The target is a WXG100 family type VII secretion target from Micromonosporaceae.

Target sequence (residues unprefixed): MPFIGMDPESAKALAAKMSKTAETINQAVAQLTSAVDGVNWKGPDAERFKQEWKSNCVPAVKKVAEVLTSNGAKLNKEADEQVNTSK

Starting antibody Fv (heavy chain H:, light chain L:, each numbered sequentially): VH: EVQLVQSGAEVKKPGASVKVSCKASGYTFTSYSISWVRQAPGQRLEWMGYIWYFDGEAKYNEKFTGRVTITRDTSASTAYMELSSLRSEDTAVYYCARDDVDIDKIASWYLGYWGQGTLVTVSS VL: DIQMTQSPSSLSASVGDRVTITCRASQDIFGWLNWYQQKPGKAPKLLLYYADNLASGVPSRFSGSGSGTDYTLTISSLQPEDFATYFCQQGFVSPKTFGGGTKVEIK

In silico complex, binder last:
Amino acid sequence: MPFIGMDPESAKALAAKMSKTAETINQAVAQLTSAVDGVNWKGPDAERFKQEWKSNCVPAVKKVAEVLTSNGAKLNKEADEQVNTSK
Amino acid sequence: EVQLVQSGAEVKKPGASVKVSCKASGYTFTSYSISWVRQAPGQRLEWMGYIWYFDGEAKYNEKFTGRVTITRDTSASTAYMELSSLRSEDTAVYYCARDDVDIDKIASWYLGYWGQGTLVTVSS
Amino acid sequence: DIQMTQSPSSLSASVGDRVTITCRASQDIFGWLNWYQQKPGKAPKLLLYYADNLASGVPSRFSGSGSGTDYTLTISSLQPEDFATYFCQQGFVSPKTFGGGTKVEIK
Repeated sequence: MPFIGMDPESAKALAAKMSKTAETINQAVAQLTSAVDGVNWKGPDAERFKQEWKSNCVPAVKKVAEVLTSNGAKLNKEADEQVNTSK
Repeated sequence: EVQLVQSGAEVKKPGASVKVSCKASGYTFTSYSISWVRQAPGQRLEWMGYIWYFDGEAKYNEKFTGRVTITRDTSASTAYMELSSLRSEDTAVYYCARDDVDIDKIASWYLGYWGQGTLVTVSS
Repeated sequence: DIQMTQSPSSLSASVGDRVTITCRASQDIFGWLNWYQQKPGKAPKLLLYYADNLASGVPSRFSGSGSGTDYTLTISSLQPEDFATYFCQQGFVSPKTFGGGTKVEIK
């Protein structure tokens, strides 16, 4: 069984923080997207901002949340495997 | 094999409370969150909340604000959902389900394993 | 809350038919869309997750597609055991809302 390089309890704590942070990020993305879509703001500056938000900002922030979710789950599973093997 | 076994059907009067249990086996209980979902007759599934795998903190659908409490007993590998101030529209089948994620993909959480359901009937 | 709208609410089909069910989210859910099958009196069963990934043991006649707000479940050749109700669910944000379901009935 490969060693994960840290204490399993500490690994699970980090994994938990990563997962919780990802959920917070997803919630913020959903809330801000709704707010941007609902704003009564017109003109070329408004359209540029809305395009930048939807096309660039949201995907970048969402990518961070996805990486945290996937790696948090992976770390948690590996930490559990380490504990089970050590028993 | 992963199993979630729920407590039996309940009949309650309006204003009462019900507590449904969900005993997990076949996996490390504290490695996965448990969601609670209900289904009233002829209605869609409705997510009620979950209890988080690491610290046992619960998060709730605000539609149930103040009426639902989700807890667990890690020594018994059991999750609980208690719904108070019952009304006739709370008549439903209540499910527990394990929140899973595929570690090889950028993941949504999905409900990979479900309990058999617990019918709660609220009648005067 | 993100609203999930399924269509159709019901359909009649014959064994061997190609069946298509759609699911629309009220905002972008970035592929965080799951599909479940439910037979009368039974708990839902996971079919697909993350839009197009088959759950373990699910036959390859089931497939998923879509992005953004619009997602599709397809059964390429309907079998007798596929007559059931199908639900989508978004897994992006809490509350993790479900669609209203699509009942697939024998013609």

All structures here are modeled, and the effects on binding are estimates that no experiment has tested.

## Mutant 1: L:V93Y

L:Val93 rests against the target's Asn26, Gln27 and Ala30. How does L:V93Y look for binding?

Very poor; predicted binding deteriorates sharply. The mutant has no reliable modeled placement, but a tyrosine ring may be too bulky this close to the helix.

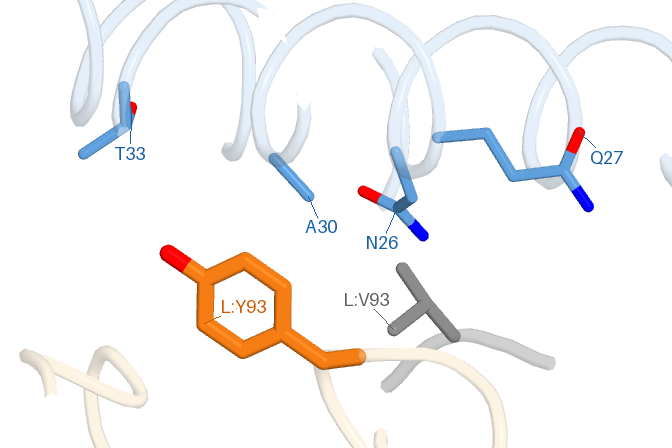
L:V93Y near Asn26, Gln27, Ala30 and Thr33, with the old side chain gray, the new one orange and target residues blue. Dashes in these pictures mark polar contacts in a single prediction; the text goes by what most predictions agree on, which may be fewer bonds.

## Mutant 2: H:K105G

H:Lys105, in CDR-H3, only grazes Ser70. Would H:K105G hurt the binder's grip?

No, binding is expected to hold steady. Glycine also grazes Ser70, suggesting that the lysine side chain adds little. Elsewhere, the salt bridges from H:Glu57 to Lys20 and H:Lys59 to Glu23 disappear.

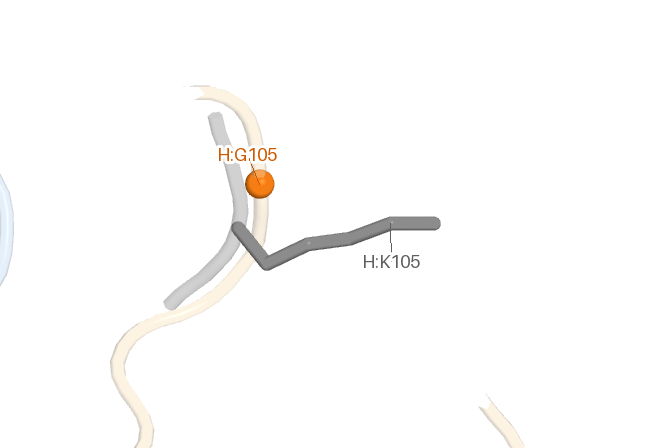
H:K105G, with no target residue near enough to show.

## Mutant 3: H:F54I

H:Phe54, in CDR-H2, covers Lys12, Ala13 and Ala16. After H:F54I, does predicted binding go down?

No, it stays level. Isoleucine meets Lys12, Ala15, Ala16 and Asn76, so a nonpolar side chain apparently serves here without a ring.

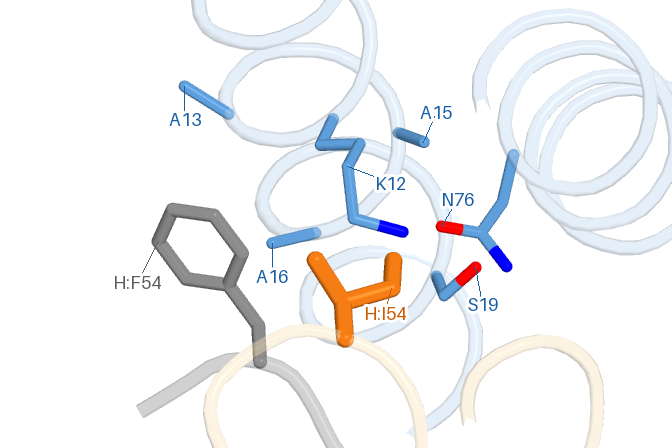
H:F54I beside Lys12, Ala13, Ala15, Ala16 and Asn76.

## Mutant 4: H:D55K and H:I103F

H:Asp55 forms a salt bridge with Lys20, while H:Ile103 touches Ala73 and Lys74 and hydrogen-bonds to Ser70 through its backbone. How does H:D55K with H:I103F look?

Very poor; predicted binding is far weaker, and no trustworthy pose emerges. Lysine could repel Lys20 and phenylalanine could crowd the helix, but their effects cannot be separated.

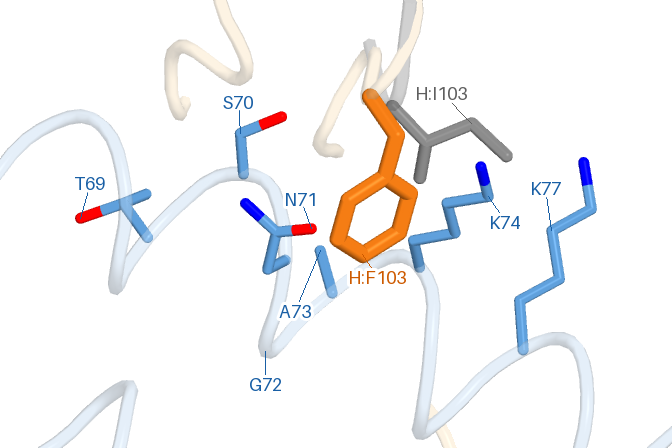
H:I103F laid onto the earlier design's pose, near Ser70, Ala73, Lys74 and Lys77.

## Mutant 5: H:V101P

H:Val101, in CDR-H3, sits against Ala73. Would H:V101P loosen the binder's hold?

No, predicted binding holds steady. Proline, similarly small and nonpolar, keeps the Ala73 contact, which may be enough. The H:Glu57 salt bridge is lost.

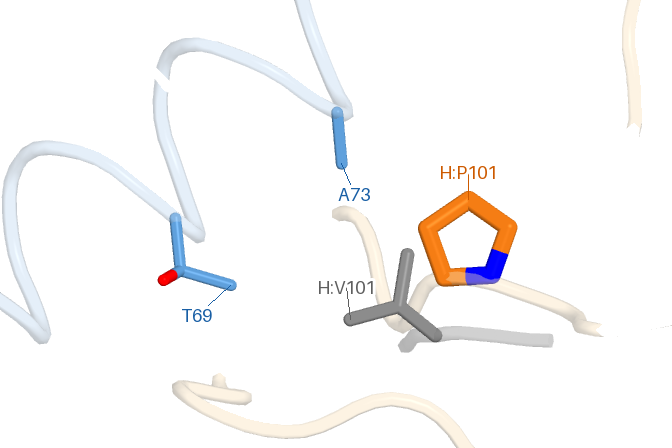
H:V101P next to Thr69 and Ala73.

## Mutant 6: H:T28N

H:Thr28, in CDR-H1, just brushes Asp80 and Asn84. Does binding fall after H:T28N?

No, it is predicted to stay level. Asparagine hydrogen-bonds to Asp80, while the H:Glu57 salt bridge drops out. The new bond may do little more than replace bonds to water.

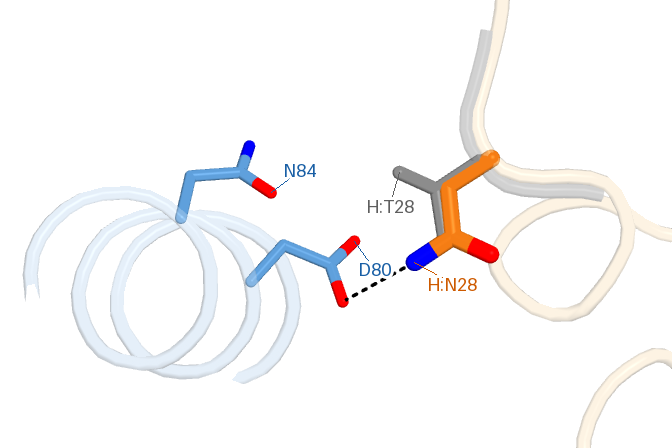
H:T28N near Asp80 and Asn84.

## Mutant 7: L:F92W

L:Phe92, in CDR-L3, contacts Asn26, Val29 and Lys62, and its backbone hydrogen-bonds to Asn26. How does L:F92W look for binding?

Unremarkable, with predicted binding unchanged. Tryptophan adds a hydrogen bond to Asn26 and trades Lys62 for Ala30, while L:Phe30 loses Val29. Gains and losses plausibly cancel.

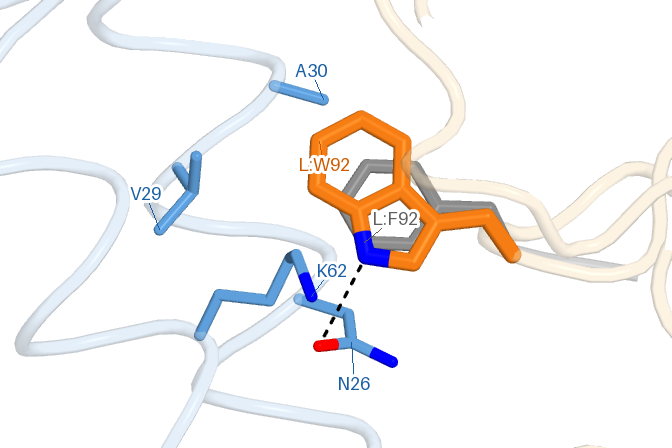
L:F92W among Asn26, Val29, Ala30 and Lys62.

## Mutant 8: H:F54L and H:E57L

H:Phe54 lies over Lys12, Ala13 and Ala16, and H:Glu57 pairs with Lys20. Would H:F54L with H:E57L hurt the grip?

Yes, it is expected to weaken binding. The pose is too uncertain to show why. Both isoleucine at H:54 and loss of this salt bridge are tolerated in other mutants, so neither mutation is an obvious culprit.

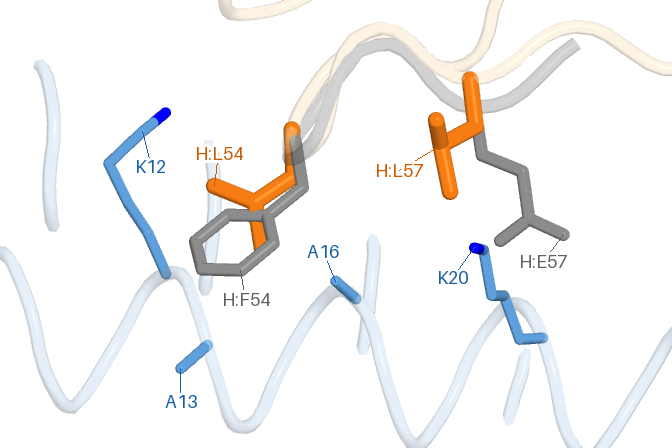
H:F54L and H:E57L near Lys12, Ala13, Ala16 and Lys20.

## Mutant 9: H:A107G

The running best is still the starting design, whose H:Ala107 hardly reaches Thr69. After H:A107G, does predicted binding go down?

No, it goes up, and this mutant becomes the running best. Glycine only skims Glu66, Thr69 and Ser70, and contacts elsewhere are lost, including the H:Lys59 salt bridge. The contacts do not explain the gain; glycine may let CDR-H3 settle more comfortably.

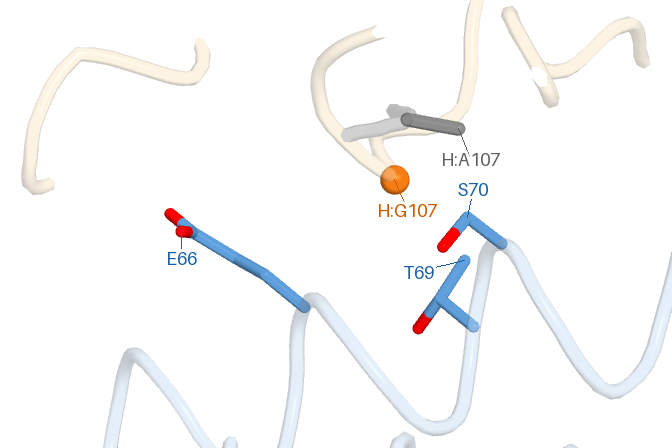
H:A107G near Glu66, Thr69 and Ser70.

## Mutant 10: L:F30L and L:S94V

L:Phe30 leans on Val29, Val58 and Lys62, while L:Ser94 grazes Glu23 and Gln27. How does L:F30L with L:S94V look?

Promising: predicted binding improves, and both mutations are carried forward. Leucine keeps Val58 and Lys62, the L:Val94 backbone hydrogen-bonds to the target's Gln27, and L:Gln27 regains a contact with Ala30. The light chain may fit more snugly, though neither mutation can be credited alone.

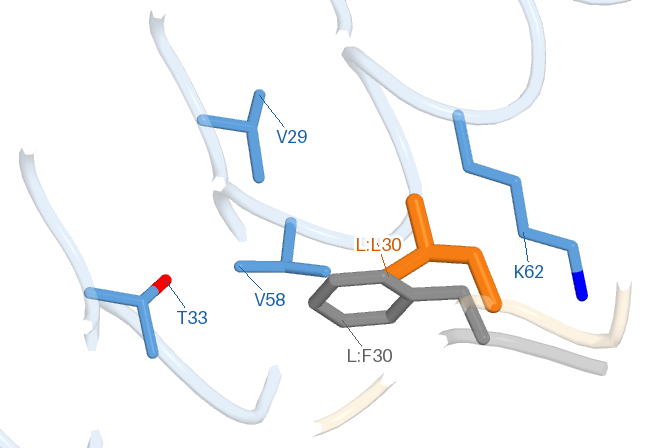
L:F30L beside Val29, Thr33, Val58 and Lys62.

## Mutant 11: L:Q27Y

L:Gln27, in CDR-L1, now rests on Ala30. Would L:Q27Y weaken the binder's hold?

Yes, predicted binding weakens. Tyrosine lies against Ser34 instead, and a hydrogen bond from H:Thr28 to Asn84 is lost. The rigid ring may not fit where flexible glutamine does.

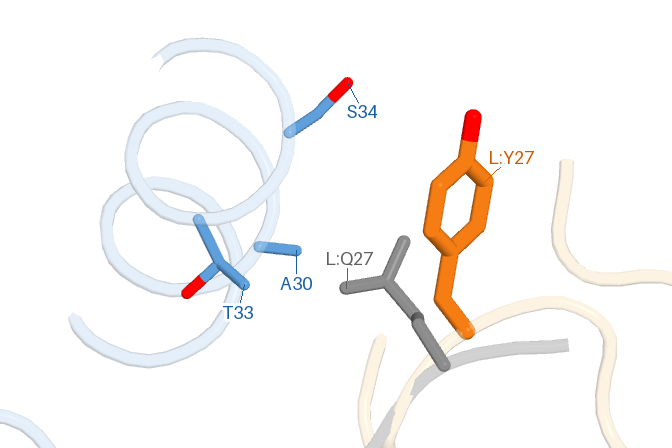
L:Q27Y near Ala30, Thr33 and Ser34.

## Mutant 12: H:Y32E

H:Tyr32, in CDR-H1, lies against Lys77. Does binding drop after H:Y32E?

No, it is predicted to stay level. Despite its opposite charge, glutamate forms no lasting contact with Lys77. H:Asp55 and H:Glu57 lose their salt bridges to Lys20, perhaps offset by H:Trp52 reaching Ala16 and H:Val101 reaching Thr69.

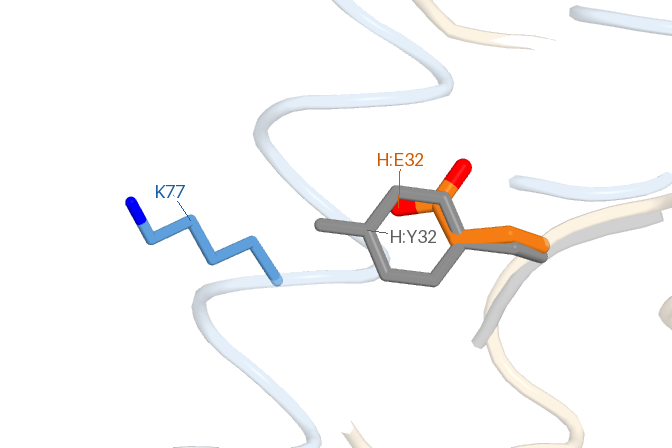
H:Y32E beside Lys77.

## Mutant 13: H:Y53W

H:Tyr53, in CDR-H2, touches Asn76 and hydrogen-bonds to the backbone of Ala16. How does H:Y53W look for binding?

Promising: predicted binding improves, and the mutation joins the running best. Tryptophan spreads across Lys12, Ala15, Ala16 and Asn76. New hydrogen bonds link H:Ser31 to Lys12 and H:Tyr50 to Lys20. Together with the broader ring's cover of the alanines, these probably outweigh the lost tyrosine bond and the Lys20 salt bridges, which also disappear.

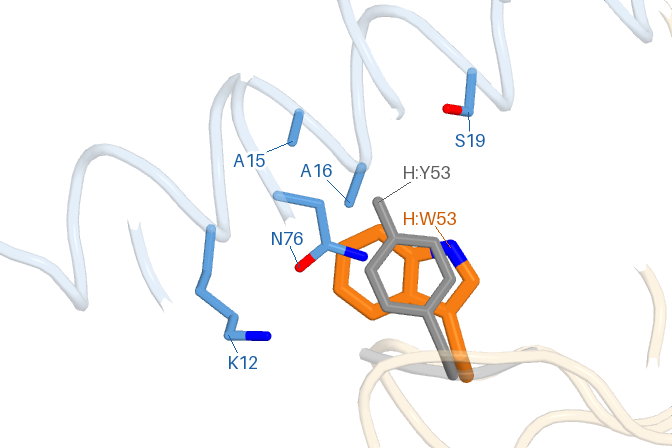
H:Y53W among Lys12, Ala15, Ala16, Ser19 and Asn76.

## Mutant 14: L:F92L

L:Phe92 now contacts Asn26, Val29 and Ala30, with its backbone still bonded to Asn26. Would L:F92L hurt the grip?

Yes, weaker binding is predicted. Leucine touches only Asn26 and loses the hydrogen bond. Since tryptophan is tolerated in the starting design, spanning this patch seems to take a large aromatic side chain.

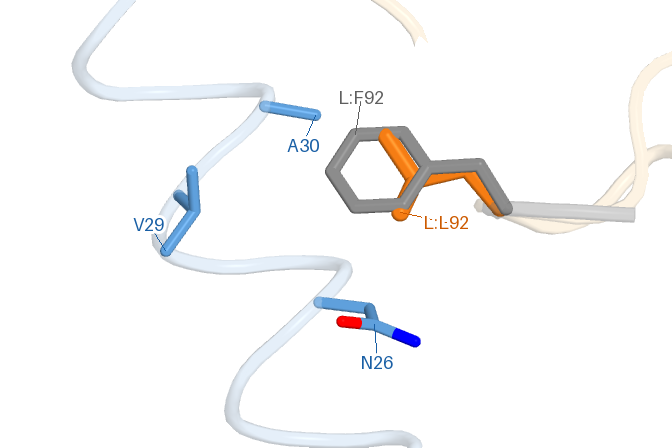
L:F92L near Asn26, Val29 and Ala30.

## Mutant 15: L:Y50G

L:Tyr50, in CDR-L2, presses against Glu66 and hydrogen-bonds to it. After L:Y50G, does predicted binding go down?

No, it stays level. Glycine has no stable contact with the target, while L:Val93 picks up Ala30. The tyrosine's interactions may be worth less than they appear.

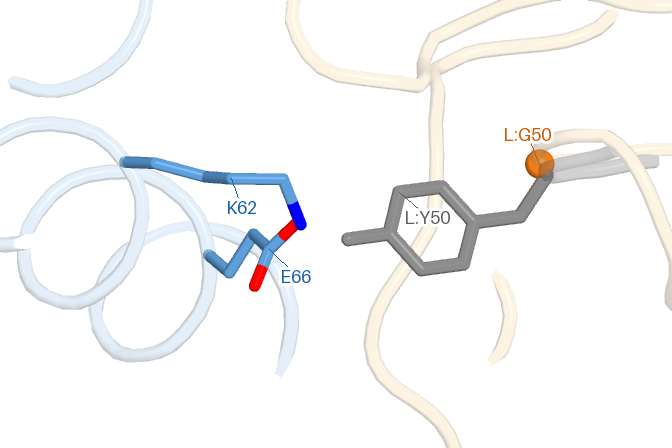
L:Y50G near Lys62 and Glu66.

## Mutant 16: H:F54W

H:Phe54 sits on Lys12, Ala13 and Ala16 in the running best. How does H:F54W look for binding?

Unremarkable, with predicted binding about the same. Tryptophan keeps those contacts and reaches Glu9. As with isoleucine, the exact shape of the hydrophobic side chain seems to matter little.

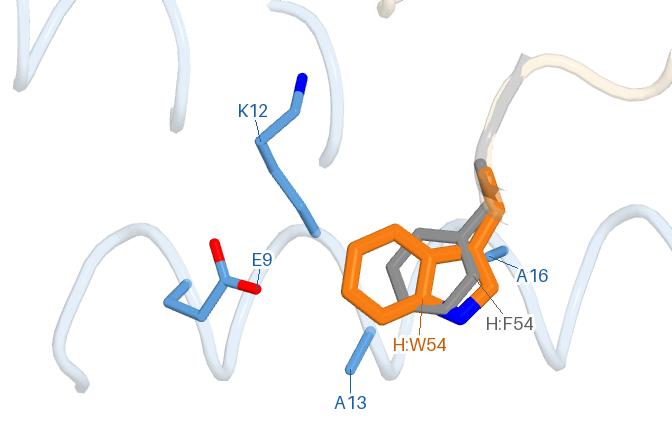
H:F54W beside Glu9, Lys12, Ala13 and Ala16.

## What the predictions favor

The best design overall is mutant 13, which carries H:Y53W, H:A107G, L:F30L and L:S94V and is predicted to bind far better than the start.

Its sequence is: VH: EVQLVQSGAEVKKPGASVKVSCKASGYTFTSYSISWVRQAPGQRLEWMGYIWWFDGEAKYNEKFTGRVTITRDTSASTAYMELSSLRSEDTAVYYCARDDVDIDKIGSWYLGYWGQGTLVTVSS VL: DIQMTQSPSSLSASVGDRVTITCRASQDILGWLNWYQQKPGKAPKLLLYYADNLASGVPSRFSGSGSGTDYTLTISSLQPEDFATYFCQQGFVVPKTFGGGTKVEIK

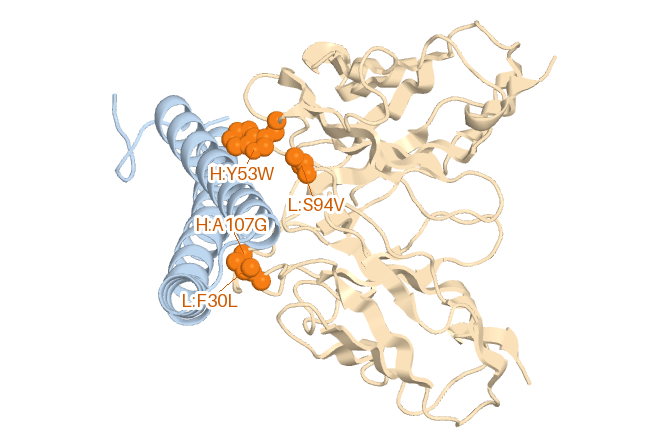
The whole final complex, with the target pale blue, the binder pale orange and side chains that differ from the start as orange spheres.

The predictions favor broad rings laid over the small side chains of the target's helices: tryptophan at H:53 over Ala15 and Ala16, and an aromatic at L:92 over Val29 and Ala30. H:Trp52, H:Ile103, H:Trp109 and L:Trp32 also carry the modeled interface, though none is mutated alone. Glycine is favored at H:107, as is the pairing of L:Leu30 with L:Val94. H:54 accepts phenylalanine, isoleucine or tryptophan, and H:101 accepts valine or proline. Individual salt bridges and hydrogen bonds often come and go with little predicted effect.

The predictions argue against tyrosine at L:93 or L:27, leucine at L:92, and the combinations H:D55K with H:I103F and H:F54L with H:E57L.